# Fitting a nanobody to the helices of FliT

A lone tyrosine stands among the glutamates and aliphatic side chains of one helical face of the flagellar protein FliT. That face is the target of a 118-residue nanobody. All structures and binding effects here come from computation, not from experiment.

Target sequence: MSVVKELYIATQSLYEHAKKPLPKEDDARDQFIAIIDLELEYRAALIEQIERENLTAGEKKLGDELIKLNTKLNARLEVIQAEIQANLSELKVKKQTHKKYENPYDGPTTDGVFFDKRGV

Starting nanobody: QLQLVESGGGLVQAGGSLRLSCTASGSANLMGWFRQGPGKEREFVASISVPDGITYYADSVKGRFTISRDNAKNTLYLQMNSLKSEDTAVYYCAALTIDSGDSLYLHWGKGTRVTVSS

Computed backbone of the complex, before any changes:
Amino acid sequence: MSVVKELYIATQSLYEHAKKPLPKEDDARDQFIAIIDLELEYRAALIEQIERENLTAGEKKLGDELIKLNTKLNARLEVIQAEIQANLSELKVKKQTHKKYENPYDGPTTDGVFFDKRGV
Amino acid sequence: QLQLVESGGGLVQAGGSLRLSCTASGSANLMGWFRQGPGKEREFVASISVPDGITYYADSVKGRFTISRDNAKNTLYLQMNSLKSEDTAVYYCAALTIDSGDSLYLHWGKGTRVTVSS
Repeated sequence: MSVVKELYIATQSLYEHAKKPLPKEDDARDQFIAIIDLELEYRAALIEQIERENLTAGEKKLGDELIKLNTKLNARLEVIQAEIQANLSELKVKKQTHKKYENPYDGPTTDGVFFDKRGV
Repeated sequence: QLQLVESGGGLVQAGGSLRLSCTASGSANLMGWFRQGPGKEREFVASISVPDGITYYADSVKGRFTISRDNAKNTLYLQMNSLKSEDTAVYYCAALTIDSGDSLYLHWGKGTRVTVSS
């Protein structure tokens, strides 16, 4: 299977998962986040394998659809991250003094940003 | 639905080695290991993609742990070397599947205990 096709499938399934509300219960929330973490790591590995200059016409067309999908995914991940950050703020603000840079990231990984930087 | 059975846990001295196994009853898209230490949250350890064998490791285990898979046996392995007391945890095999509706499901084994004594 083409690496670009694999990346599209991984991105689509991650988007369908991320569309769901962030669970309130600790165990369900941990499950929800673990799925995101696993799929983001997999996507990062796939992105690293793409040889952009050797893409077929079909792969370039699929790449155009992937950019649209990735935009939707990143928007949803930002909402999830904001919800997590708001929950932490409600708990204890002072604990975040020296950790603030670690929490405000747009997305925690190299997910869709790799394609955006490549101009895909 | 997907059954995951871990084995290979035990008591080991710091600096020692253990190999964990996980046998799956069916196919998955991605497999991996998580662990949960006493009083801690469950954390990612390592993953491997089923079709292509692409691996990824948490920074805390990189260079010490190796994930691998025997496709013919549907068995996932975690070779753990240079064990430290902070590696003490229940280790869970995990498998990520995609159903016909593109939904992701994460399946868990019951876990196997690893205790690293100093």

Numbering runs sequentially along each chain and follows no antibody scheme. Each step edits the reference, meaning the best design so far, and is compared with it.

## The CDR3 loop

What happens when the binder's Ile98 is changed to Arg?

Prediction: the design ranks far better and becomes the reference. Ile98 only grazes the target's Ile9 and Ser13. Arginine rests against both, hydrogen bonds to Ser13 and forms salt bridges with Glu6 and Glu39, so its reach and positive charge seem well suited to this acidic patch. The nanobody also shifts, and its Asp102 gains a backbone hydrogen bond to Ser13.

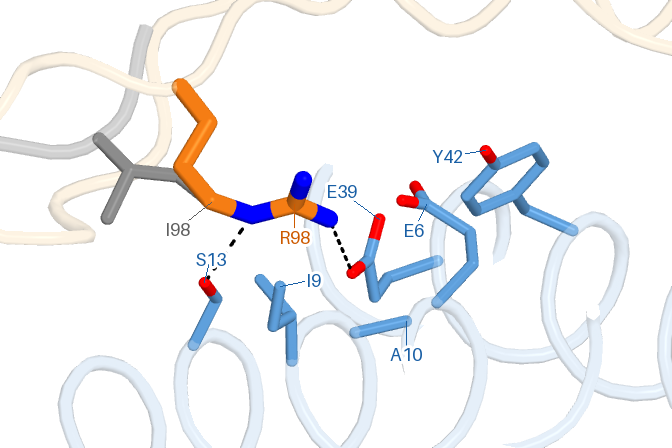
Ile98 to Arg, with the old side chain in gray, the new one in orange, and target residues including Glu6, Ser13 and Glu39 in blue. Throughout, dashed lines are the polar contacts of just the one model drawn; the discussion ignores those that don't recur across predictions.

Further along the loop, how does Leu106 to Tyr fare?

Prediction: it ranks far worse. Leu106 lies against the target's Gln31, Ala34, Ile35 and Leu38, with a backbone hydrogen bond to Gln31. The tyrosine variant yields no reliable model of the complex, perhaps because the ring is too bulky for this spot.

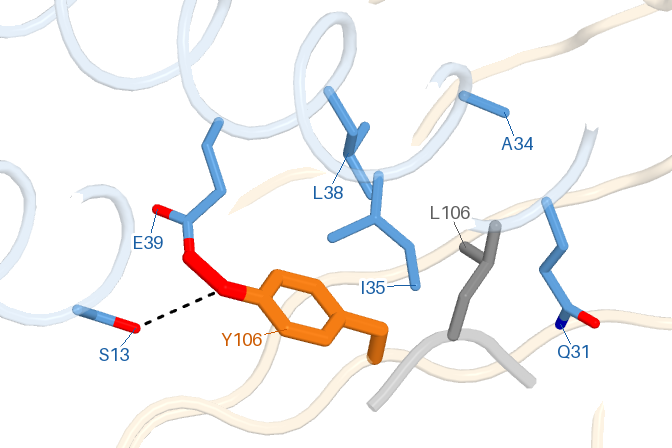
Leu106 to Tyr, beside the target's Gln31, Ala34, Ile35 and Leu38.

What about changing the binder's Leu104 to Arg?

Prediction: the edit is expected to be strongly deleterious. Leu104 nestles against the target's Ser13, Ile35 and Glu39, whereas the arginine variant cannot be placed with confidence. Despite the nearby glutamate, a long, charged side chain probably makes a poor cover for Ile35.

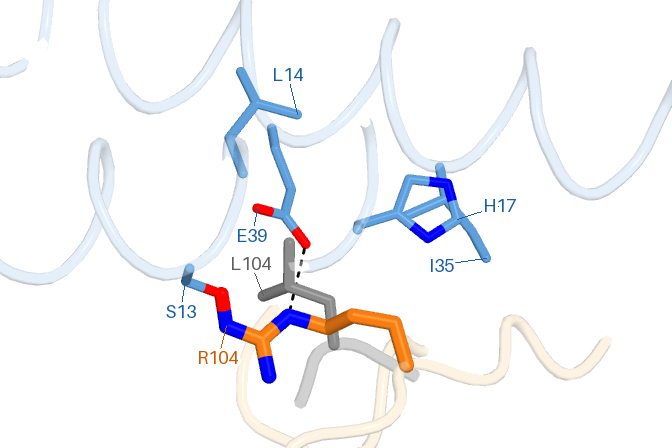
Leu104 to Arg, with the target's Ser13, Leu14, His17, Ile35 and Glu39.

## Around the target's Glu39 and Ser13

In CDR1, what does Asn29 to His do?

Prediction: the variant ranks far better, and His29 is carried forward. Asparagine touches the target's Tyr42; histidine keeps that contact and adds a hydrogen bond to Glu39. Its compact ring may also fit the tyrosine more fully.

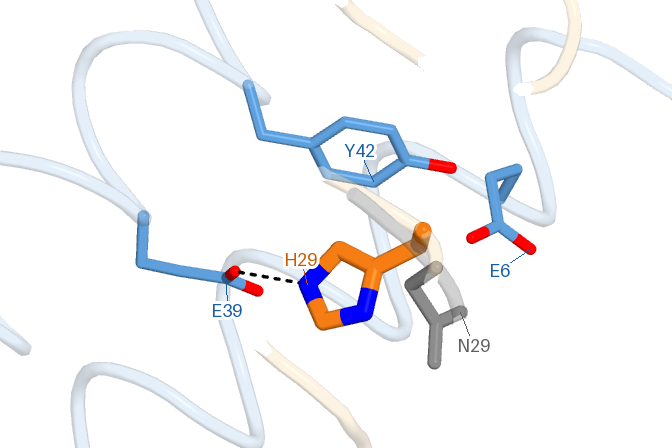
Asn29 to His, near the target's Glu6, Glu39 and Tyr42.

Back in CDR3, how does Asp102 to Gly compare?

Prediction: this edit is computed to be beneficial and joins the reference. Both residues make the same backbone hydrogen bond to the target's Ser13, so the contacts do not explain the gain. Glycine may ease the loop's turn, or help by removing a negative charge near an acidic surface.

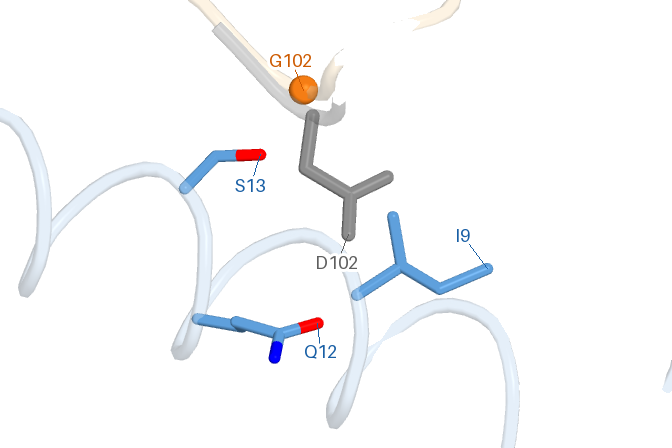
Asp102 to Gly, with the target's Ile9, Gln12 and Ser13.

Near the base of CDR3, what follows from Leu96 to Tyr?

Prediction: the design ranks far worse. Leu96 sits against the target's Ile35, Leu38 and Glu39, in the middle of the site. With tyrosine, no dependable binding arrangement emerges, which suggests too little room for a rigid ring.

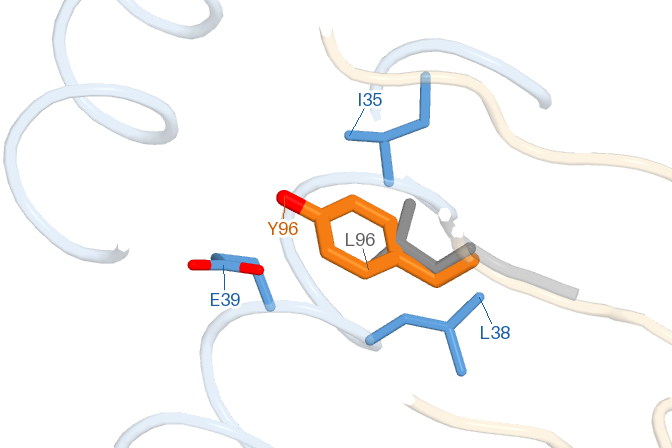
Leu96 to Tyr, facing the target's Ile35, Leu38 and Glu39.

How does CDR1 respond to His29 to Tyr?

Prediction: modelled binding is far worse. Tyrosine retains both the hydrogen bond to the target's Glu39 and the contact with Tyr42, and it also leans on Glu39. However, the nanobody moves, bringing its Ser49 against Tyr42. The larger ring may keep its contacts at the expense of the overall fit.

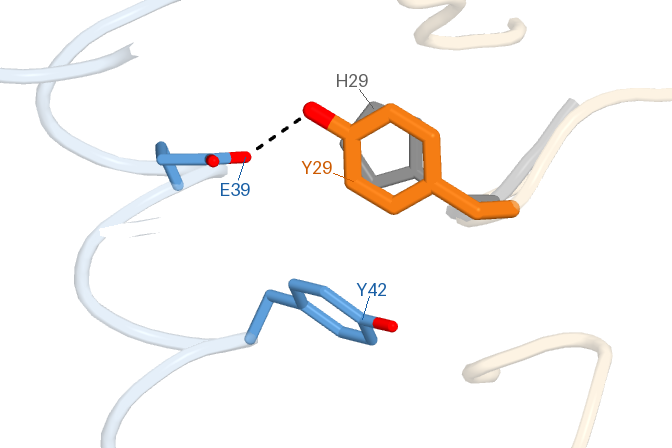
His29 to Tyr, alongside the target's Glu39 and Tyr42.

## Across the target's glutamates

At the start of CDR2, what is the effect of Ser47 to Gly?

Prediction: the result ranks far worse. Serine hydrogen bonds to the target's Glu41, while glycine makes no lasting contact. The binder settles differently: Ser49 and Tyr56 now meet the target's Tyr42, but His29 leaves it, and Asp52 lets go of the target's Gln49. The small hydroxyl appears to help hold the nanobody in register.

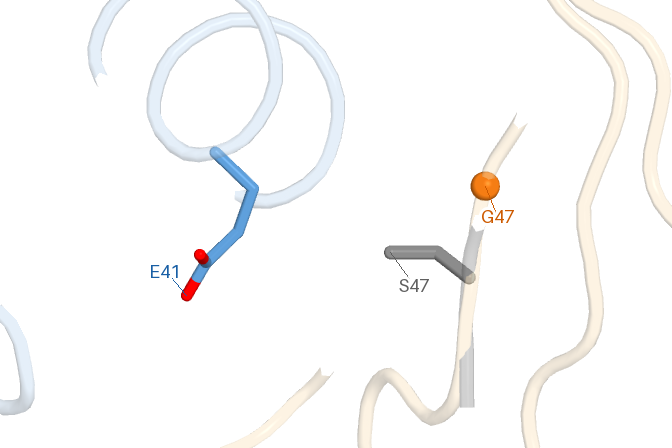
Ser47 to Gly, opposite the target's Glu41.

In CDR3, where does Arg98 to Phe rank?

Prediction: far worse than the reference. Phenylalanine touches only the target's Ser13, giving up arginine's salt bridges, hydrogen bond and contact with Ile9. As the binder shifts, its Ser47 and Asp52 lose their hydrogen bonds to the target's Glu41 and Gln49. Since isoleucine also ranks far below arginine, hydrophobic bulk seems no substitute for charge and hydrogen bonding here.

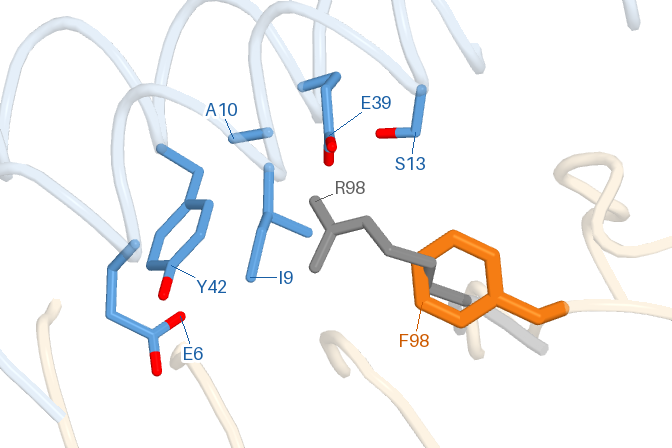
Arg98 to Phe, among the target's Glu6, Ile9, Ser13 and Glu39.

What comes of changing the binder's His29 to Met?

Prediction: the edit is about neutral, and the reference keeps histidine. Methionine stays against the target's Tyr42 but makes no hydrogen bond to Glu39. Elsewhere, the binder's Arg98 loses its salt bridge to Glu39 and Leu96 parts from the target's Ile35, while the binder's Leu30 and Tyr56 gain contacts with Glu41, perhaps in compensation. Methionine holds level without the hydrogen bond and tyrosine falls behind with it, so shape probably matters more at position 29.

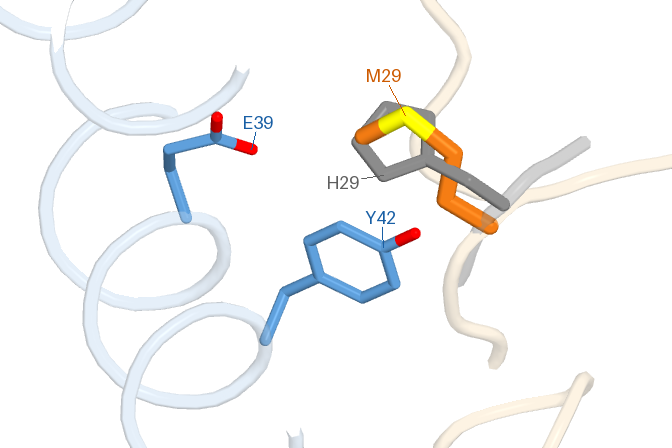
His29 to Met, next to the target's Glu39 and Tyr42.

## Along the target helix from Ile35 to Gln49

How does the design fare with the binder's Leu96 changed to Trp?

Prediction: the computed effect is strongly deleterious. Leucine fits against the target's Ile35, Leu38 and Glu39, but the tryptophan variant finds no convincing position on FliT. As with tyrosine, crowding is a likely cause.

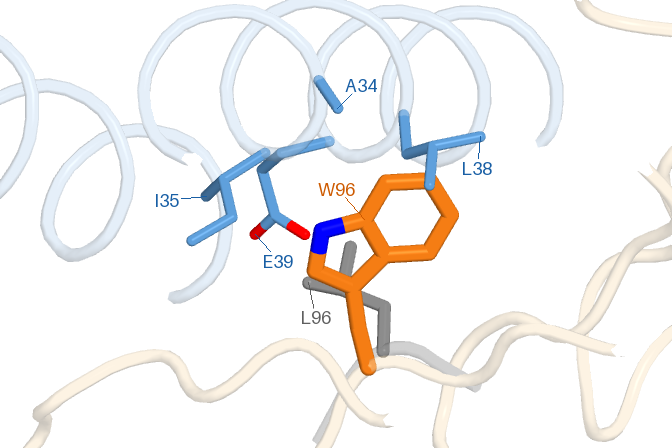
Leu96 to Trp, laid onto the earlier design's pose, with the target's Ala34, Ile35, Leu38 and Glu39.

In CDR2, what does Ile54 to Leu bring?

Prediction: the variant ranks worse. Isoleucine spans the target's Ala45 and Glu48, whereas leucine reaches only Ala45. The two side chains are the same size, so the difference plausibly lies in where they branch.

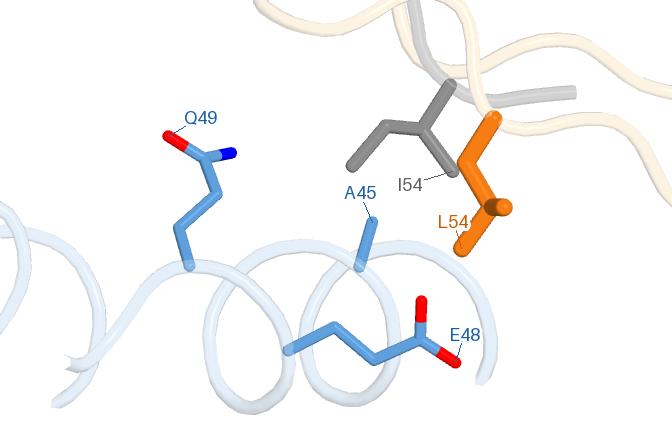
Ile54 to Leu, by the target's Ala45, Glu48 and Gln49.

In the same loop, how does Ser49 to Tyr turn out?

Prediction: the nanobody is expected to bind worse. Serine just brushes the target's Tyr42 and Ala45, while tyrosine presses against both and reaches Leu46. These added contacts do not account for the decline, and they show that touching more of the target need not improve a design.

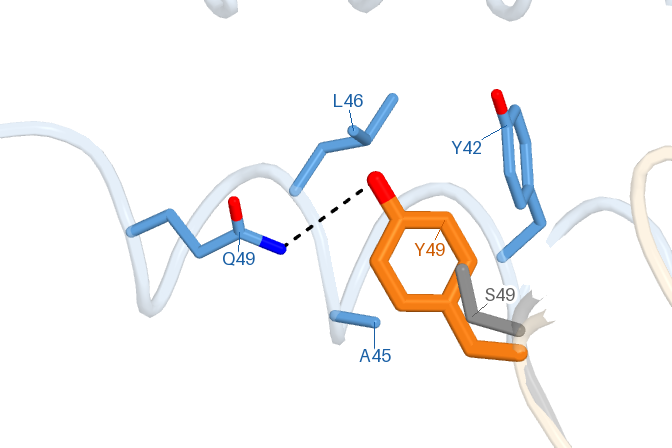
Ser49 to Tyr, with the target's Tyr42, Ala45, Leu46 and Gln49.

At the base of CDR3, what about Leu96 to Met?

Prediction: it ranks worse. Methionine preserves leucine's contacts with the target's Ile35 and Leu38 but loses Glu39, while the binder's Ser49 comes against Tyr42. A flexible, unbranched chain may fill this space less snugly.

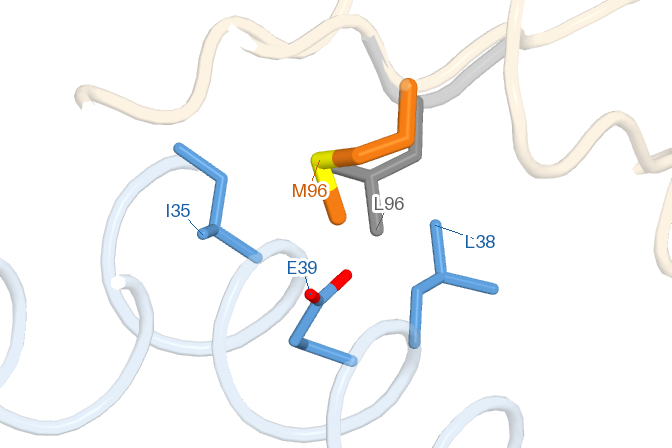
Leu96 to Met, beside the target's Ile35, Leu38 and Glu39.

What is the result of changing the binder's Ser47 to Tyr?

Prediction: the edit is modelled as deleterious. Tyrosine keeps the hydrogen bond to the target's Glu41 and also lies against that residue, but the binder's framework residue Phe44 loses its own contact there. The ring may simply take over space that its neighbour uses better.

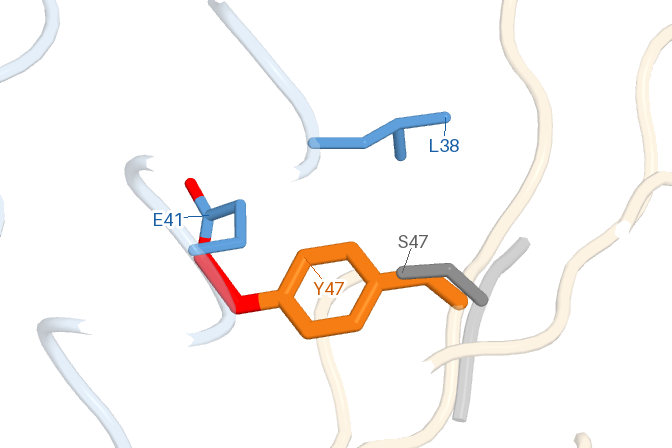
Ser47 to Tyr, near the target's Leu38 and Glu41.

How does Leu96 to Val, in CDR3, compare with the reference?

Prediction: it ranks far worse. Of leucine's three partners on the target, valine reaches only Leu38. The binder's Phe44 and Ser47 also lose the target's Glu41, and its Asp52 no longer rests against Gln49. A side chain that is too short at the centre seems to loosen distant parts of the interface.

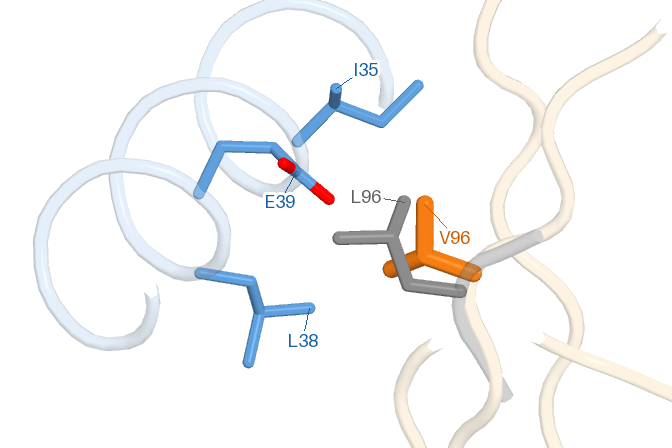
Leu96 to Val, opposite the target's Ile35, Leu38 and Glu39.

## The whole interface

The best design overall combines Ile98 to Arg, Asn29 to His and Asp102 to Gly. It is predicted to bind far better than the start, and its interface is modelled with confidence.

Final nanobody: QLQLVESGGGLVQAGGSLRLSCTASGSAHLMGWFRQGPGKEREFVASISVPDGITYYADSVKGRFTISRDNAKNTLYLQMNSLKSEDTAVYYCAALTRDSGGSLYLHWGKGTRVTVSS

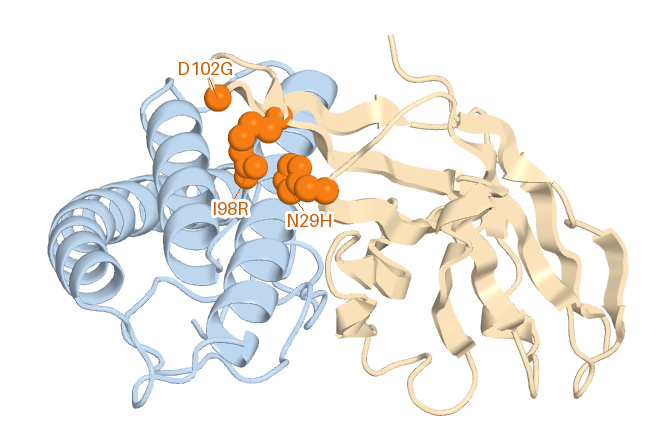
The final complex, with FliT in pale blue, the nanobody in pale orange and the side chains that differ from the start as orange spheres.

The predictions favor a closely fitted aliphatic centre, with binder leucines at 96, 104 and 106 covering the target's patch around Ile35 and Leu38. At 96, leucine outranks aromatic, shorter and unbranched alternatives alike.

Around that centre, they favor arginine at 98 to pair with the target's Glu6 and Glu39, a small hydroxyl at 47 for Glu41, and histidine or methionine at 29 against Tyr42. Isoleucine is preferred to leucine at 54, and glycine to aspartate at 102.

They disfavor aromatic rings in place of the binder's Leu96 or Leu106, arginine at 104, a hydrophobic residue at 98, glycine at 47, and tyrosine at 29, 47 or 49. On this face of FliT, the models reward well-placed charge and a close match in shape over added bulk.